# A minibinder against the LytTR domain of LytR

The binder covers a surface made mostly of β-strands, where aromatic and methionine side chains lie among polar and charged ones and short stretches of loop form the edges. This surface belongs to the HTH LytTR-type domain of the transcriptional regulatory protein LytR from Staphylococcus aureus.

Target sequence: LPVEIDDKIHMLKQQNIIGIGTHNGITTIHTTNHKYETTEPLNRYEKRLNPTYFIRIHRSYIINTKHIKEVQQWFNYTYMVILTNGVKMQVGRSFMKDFKASIGL

Starting binder, 70 residues: SALKELLARFGELMTPEEMQEAEQAEAAGLAAFQDFADKLFDRVMESGKYPPDDVFRTFKKAMEKMAAQQ

Here is the predicted structure of the unmutated complex.
């Protein structure tokens, strides 16, 4: 996965990517060793990631299904995903059907 | 109160009509408050203005407090 930061292109191994979140115009890529921040929109990474392992679960979140630690019920009848690095990502309401199908719920 | 927990962090996103709705929902009980809280939660997350962990913690605390008020 190519990620451009400060005129450099970092080639990230997808197996090491835990999840990707966007907040206030900043996209954060969480990996097993490091955290990368970019201004690229989430949809750009969604198109580049292997769809067998990466799913979009919210307008703000993409997760690597191999890095799901726990799935908890959230009060609004959706789920909260806890990743292997402790990061929490909420499943959006419109993503619930596809999320459940992807993880066998 | 449960509503005060949400207002302390997210009151700036609420209109006068929403404030009245929130008060009515809190008075009506847990189910009505959950429906209100669901709408506010979506707006807060969509705004992108708040750190996600703060939002999750605040809403969890508010819903726990609301359940205890029953």
């Amino acid at each position: 996965l190519p990620v451009e930061i400060d005129d450099k292109i970092h080639m990230l191994k997808q197996q090491n990517i835990i999840g990707i979140g966007t907040h206030n115009g900043i996209t954060t890529i969480h990996t097993t060793n490091h955290k990368y921040e970019t201004t690229e929109p989430l949809n750009r990474y969604e198109k580049r990631l292997n769809p067998t392992y990466f799913i979009r679960i919210h307008r703000s979140y993409i997760i690597n299904t191999k890095h799901i630690k726990e799935v908890q019920q959230w009060f609004n009848y959706t789920y909260m995903v806890i990743l292997t690095n402790g990061v929490k990502m909420q499943v959006g309401r419109s993503f619930m059907k596809d999320f459940k199908a992807s993880i066998g719920l | 109160s449960a509503l005060k927990e949400l207002l302390a962090r997210f009151g700036e996103l609420m209109t006068p009509e929403e404030m009245q709705e929130a008060e009515q929902a809190e008075a009506a009980g847990l189910a009505a408050f959950q429906d209100f809280a669901d709408k506010l939660f979506d707006r807060v997350m969509e705004s992108g203005k708040y750190p996600p962990d703060d939002v999750f913690r605040t809403f969890k605390k508010a819903m726990e407090k609301m359940a205890a008020q029953q």

All structures described here are computer models, and every effect on binding is predicted from those models rather than measured.

The starting binder meets the target mainly through helices 3 and 4. Its A37, F41, F59 and M63 gather around target F75, while its F41, F56 and K60 lie against target W74. Swaps always refer to binder positions. Each mutant is built on and compared with the current lead, the best design up to that point, beginning with the starting binder.

## The polar edges at target N76 and Q72

The first mutant is D38→G/M63→N/K65→L. On helix 3, D38 rests against target N76, hydrogen bonds to it and forms a salt bridge with target R93. On helix 4, M63 leans on target F75, and K65 has no lasting contact. The combination is computed to be strongly favorable and becomes the current lead.

G38 gives up the salt bridge and bonds to target N76 through its backbone, N63 stays against target F75, and L65 still has no partner. Elsewhere, binder Q34 reaches target F75, D42 gains a hydrogen bond to target N76, and F56 extends to target M89. Removing the side chain at 38 may let helix 3 settle closer, although the three swaps cannot be credited separately.

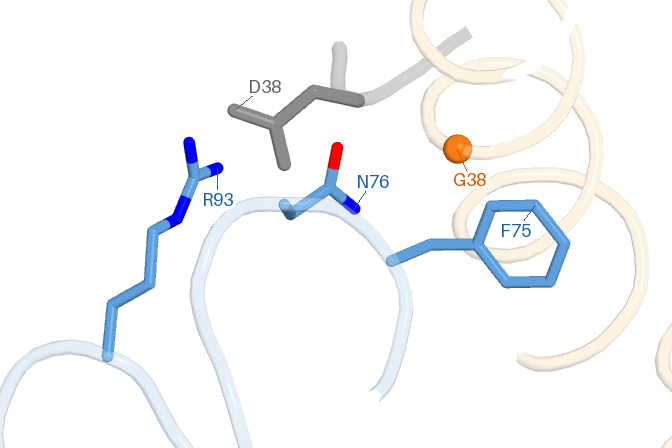
D38→G beside target F75, N76 and R93, with the old side chain in gray, the new residue in orange and target residues in blue. In every panel, a dashed line is a polar contact in that particular model; the description keeps to bonds found in a majority of the models.

In E46→D/K60→Q, the outgoing E46 on helix 3 only grazes target R59, while K60 on helix 4 hydrogen bonds to target Q72 and lies on target W74. This pair is computed to be slightly favorable, and both swaps are carried forward. D46 forms a salt bridge with target R59, and Q60 keeps the lysine's contacts while adding a hydrogen bond to target K88. The shorter acid may be better placed for the arginine, and a neutral amide would avoid setting one positive charge beside another. Either could account for the small gain.

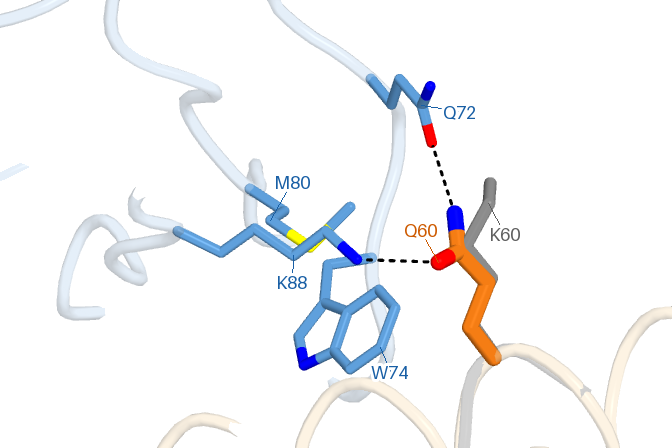
K60→Q with target Q72, W74, M80 and K88.

P52→T/Q60→V changes two residues of helix 4: P52, which sits against target H23, and Q60, which bonds to target Q72 and K88 while touching W74. The result is computed to be strongly unfavorable, so the current lead stays. T52 still meets target H23, and V60 touches target W74 and M80, but its side chain cannot hydrogen bond. Binder G38 and D42 also lose their bonds to target N76, and F56 parts from target Q90. Such scattered losses suggest that the whole binder shifts, through either swap or both.

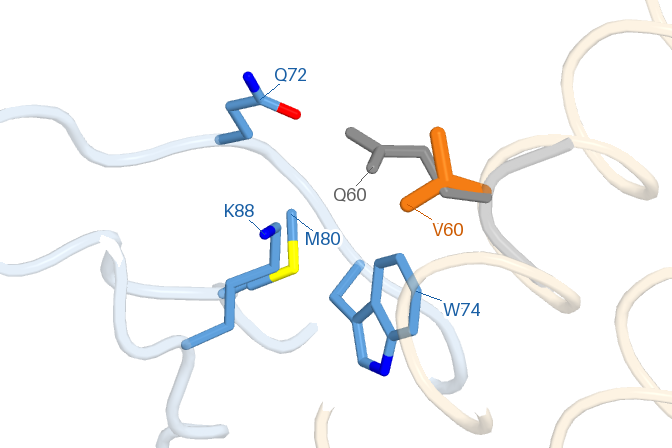
Q60→V with target Q72, W74, M80 and K88.

Of the residues replaced in E12→P/D42→E/D54→E, only D42 on helix 3 has a steady partner, a hydrogen bond to target N76. E12 is on helix 1 and D54 on helix 4. The mutant is computed to be roughly neutral and is not kept. E42 merely brushes target N76 and Q90, and neither P12 nor E54 engages the target. The bond from position 42 to target N76 therefore seems dispensable, unless the other swaps offset its loss.

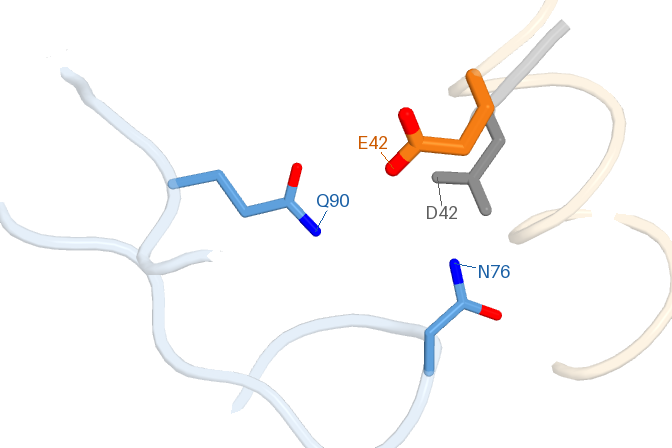
D42→E with target N76 and Q90.

## The strand face around target M80 and Q90

K39→T/P52→Y/F56→S replaces K39 on helix 3, which skims target N76, along with P52 against target H23 and F56, whose ring lies among target W74, M80, K88, M89 and Q90. Together the swaps are computed to be strongly unfavorable, and they are dropped. The binder can no longer be placed reliably, so no new contacts can be described. Serine would leave most of the ring's space empty, and tyrosine might crowd target H23, but this mutant does not separate those possibilities.

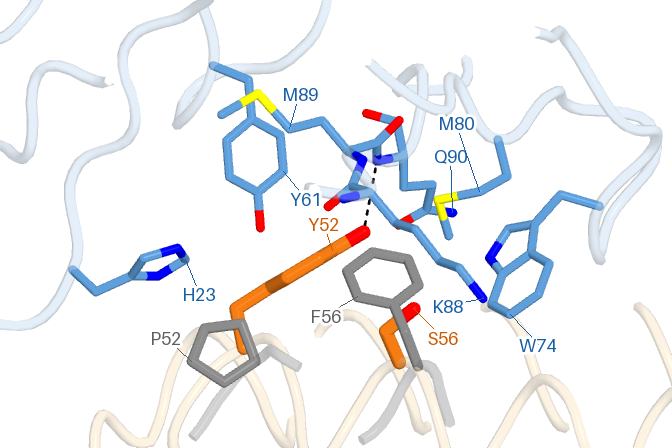
P52→Y and F56→S with target H23, Y61, W74, M80, K88, M89 and Q90.

E12→P/A31→P/D42→E again exchanges the aspartate that bonds to target N76. Neither E12 nor A31, on helix 3, is in regular contact with the target. This set is computed to be slightly favorable and becomes the current lead. E42 now hydrogen bonds to target Q90, plausibly helped by its longer reach, and the prolines make no steady contact. Because E12→P and D42→E also appear in the neutral mutant, the difference lies in adding A31→P or keeping D54. A proline early in helix 3 might steady the start of that helix, but the contacts do not settle this.

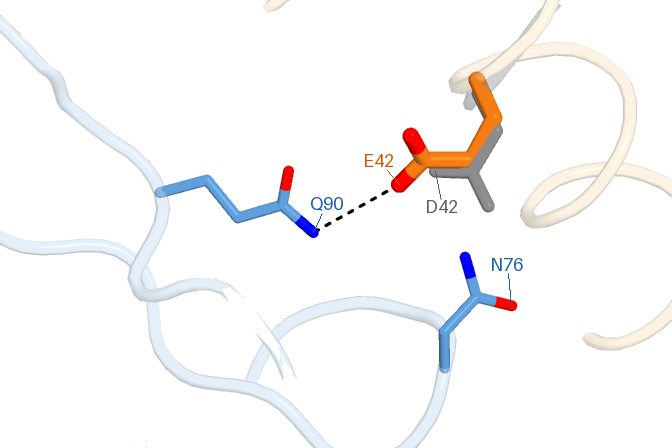
D42→E shown alongside target N76 and Q90.

The mutant E42→H/F56→W/Q60→R alters the glutamate bonded to target Q90, the phenylalanine on the strand face, and the glutamine that meets target Q72, W74 and K88. It is computed to be highly unfavorable and is set aside. Its modelled position is too uncertain to read contacts from. Tryptophan may be too large for the phenylalanine's site, arginine would return a positive charge to the neighborhood of target K88, and histidine may not reproduce the glutamate's bond.

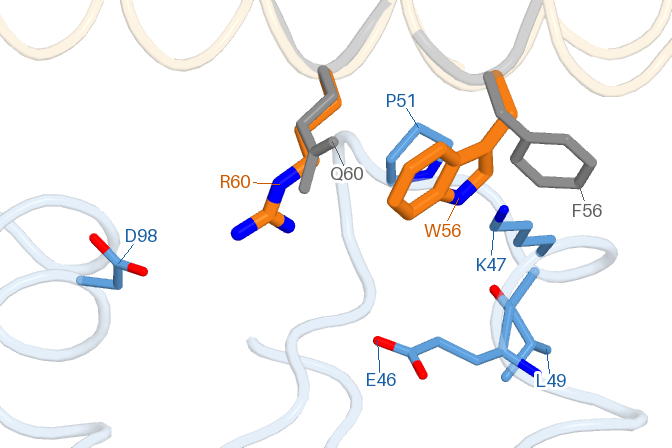
F56→W and Q60→R, with the old binder overlaid on the new pose and target E46, K47, L49, P51 and D98 drawn.

F56→A/Q60→N/N63→F runs along one side of helix 4, where F56 and Q60 share target W74 among their partners and N63 touches target F75. The effect is computed to be strongly unfavorable, leaving the current lead in place. No dependable binding arrangement emerges. Alanine removes the ring at 56, asparagine shortens the reach at 60, and phenylalanine adds bulk at 63, so any of them could contribute.

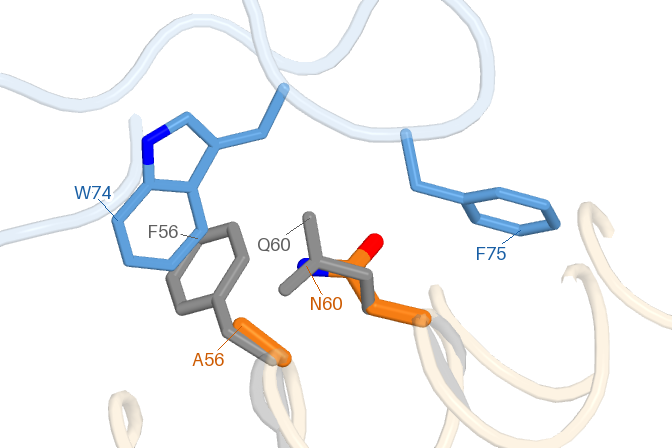
F56→A and Q60→N with target W74 and F75, the old binder superimposed on the new pose.

G38→D/F56→K restores the starting aspartate where glycine's backbone bonds to target N76, and puts lysine in place of the ring beside target M80 and K88. This pair is computed to be unfavorable by a wide margin and is discarded. The model gives no trustworthy placement. Lysine would bring a charge into a largely nonpolar site next to target K88, while aspartate may undo the close approach proposed for helix 3.

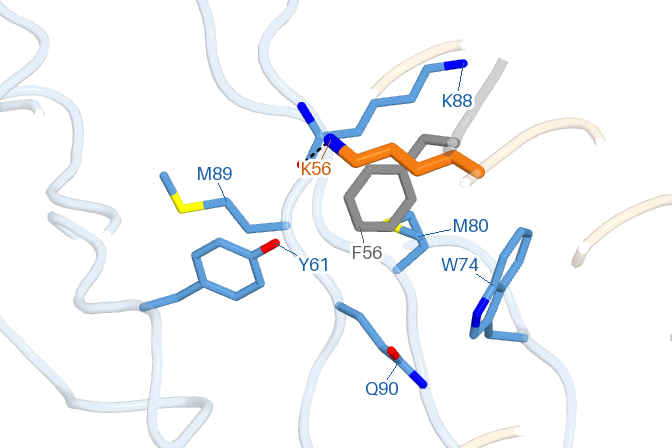
F56→K with target Y61, W74, M80, K88, M89 and Q90.

On its own, F56→A trims the side chain that touches target W74, M80, K88, M89 and Q90 to a methyl group. The single swap is computed to be strongly unfavorable and is not kept. The binder again lacks a well-defined position, and here the cause can be assigned to residue 56. Its ring probably anchors helix 4 by covering the target's tryptophan, methionines and the hydrocarbon stems of their polar neighbors. Losing it could be enough to explain the other mutants at 56, which therefore say little about their accompanying swaps.

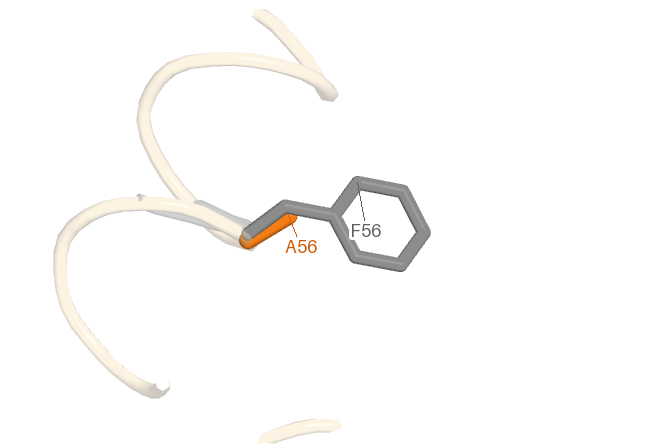
F56→A, with the old binder overlaid on the new pose and no target residue near enough to draw.

## The flanks of target W74 and the binder's outer positions

E5→I replaces a glutamate on helix 1 that has no persistent contact with the target. The swap is computed to be slightly favorable and joins the current lead. I5 has no steady partner either, so the interface contacts do not explain the gain.

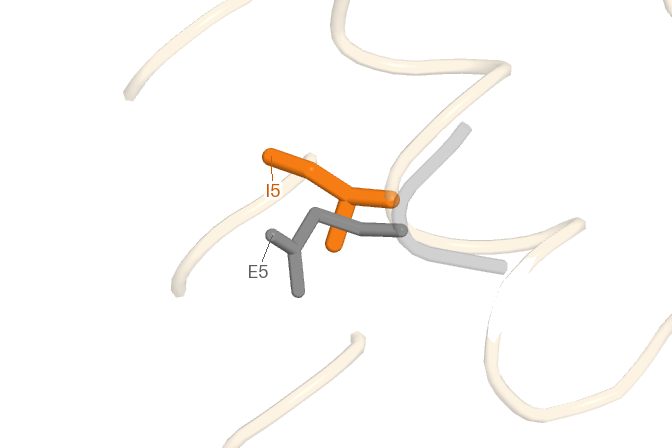
E5→I, with no target residue close enough to be shown.

F41→W/Q60→E changes two neighbors of target W74. In the current lead, F41 touches it from helix 3, and Q60 touches it from helix 4 while bonding to target Q72. The pair is computed to be slightly unfavorable and is not adopted.

W41 keeps target W74 and both touches and hydrogen bonds to target Q90. E60 lies against target W74, M80 and K88 and forms a salt bridge with that lysine, but lacks the bond to target Q72. Meanwhile, binder E42 switches from target Q90 to N76, and Q34 loses target F75. The new interactions appear to come at the expense of existing ones, perhaps because the larger ring competes with E42 for target Q90.

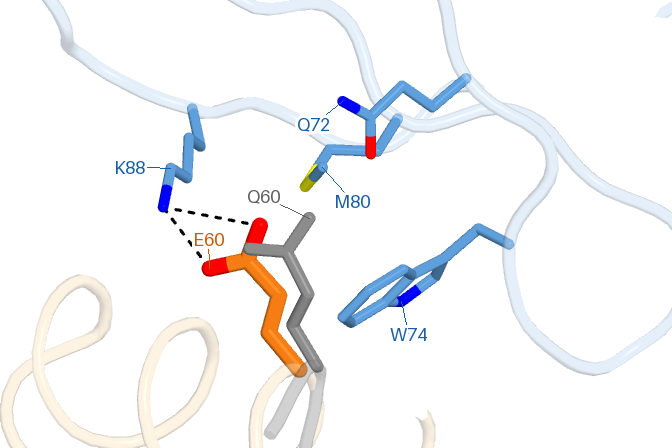
Q60→E with target Q72, W74, M80 and K88.

G38→S/F41→W/Q60→Y revisits those two neighbors of target W74 and also replaces the glycine bonded to target N76. This mutant is computed to be strongly unfavorable, and the current lead stands. Its docking is too uncertain to assign contacts. Since W41 is compatible with a defined interface in the previous mutant, suspicion falls on serine crowding the target loop, on tyrosine at 60, or on two enlarged rings competing for room around target W74.

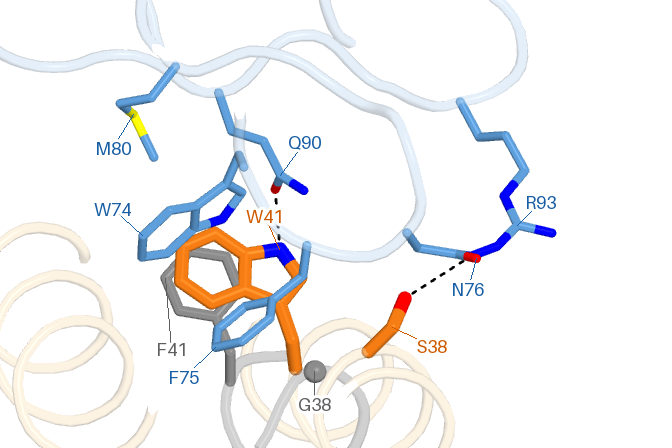
F41→W and G38→S with target W74, F75, N76, M80, Q90 and R93.

K39→E reverses the charge of a helix 3 residue that makes only glancing contact with target N76. The swap is computed to be unfavorable, and lysine is retained. E39 is just as marginal a partner for target N76, but binder E42 loses its bond to target Q90 while Q60 picks up target M80. Positions 39 and 42 are about one helical turn apart, so repulsion between the two glutamates may push E42 out of place.

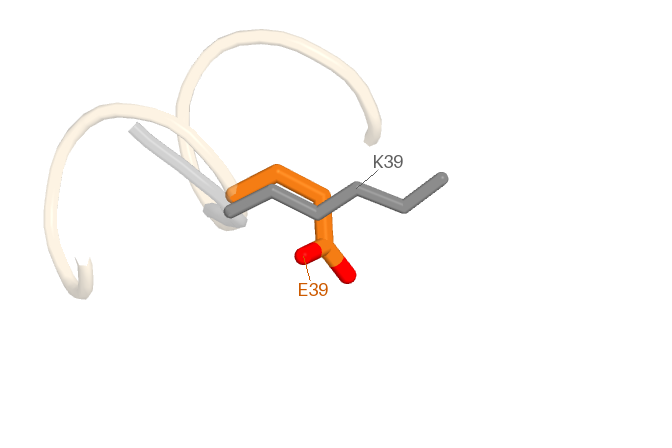
K39→E, with no target residue within drawing range.

## The interface as a whole

The best design carries E5→I/E12→P/A31→P/D38→G/D42→E/E46→D/K60→Q/M63→N/K65→L. Relative to the starting binder, this set is computed to be strongly favorable, and its interface is modelled with confidence.

Final binder: SALKILLARFGPLMTPEEMQEAEQAEAAGLPAFQDFAGKLFERVMDSGKYPPDDVFRTFQKANELMAAQQ

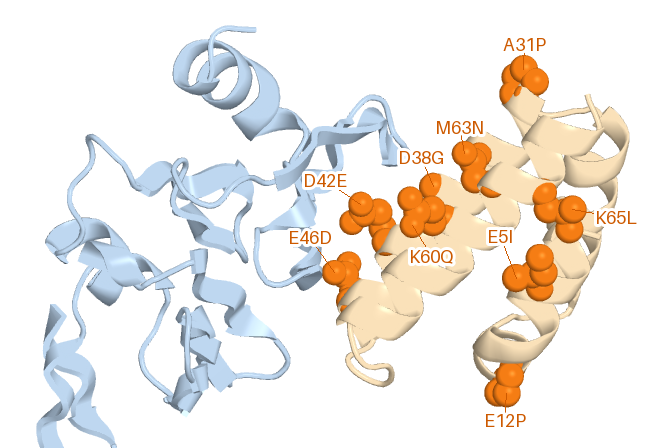
The final complex, with the target in pale blue, the binder in pale orange and side chains that differ from the start as orange spheres.

The predictions favor a binder built around phenylalanine at 56, set among target W74, M80, K88, M89 and Q90. Alanine alone disrupts the modelled complex, and mutants containing serine, lysine or tryptophan there also fare very poorly. Around this anchor, binder F41 and F59 cover target W74, while Q34, A37, F59 and N63 surround target F75. At another edge, binder P52 rests on target H23 and the backbone of G48 bonds to target N24.

At the polar margins, the predictions favor glycine at 38 for a backbone bond to target N76, glutamate at 42 within reach of target Q90, aspartate at 46 opposite target R59, and a neutral, hydrogen-bonding glutamine at 60 beside target Q72. These preferences are less certain, because each comes from a mutant with several swaps. The predictions argue against replacing F56 or placing an acid at 39 next to E42, and more tentatively against valine or bulky residues at 60 and extra bulk around target W74.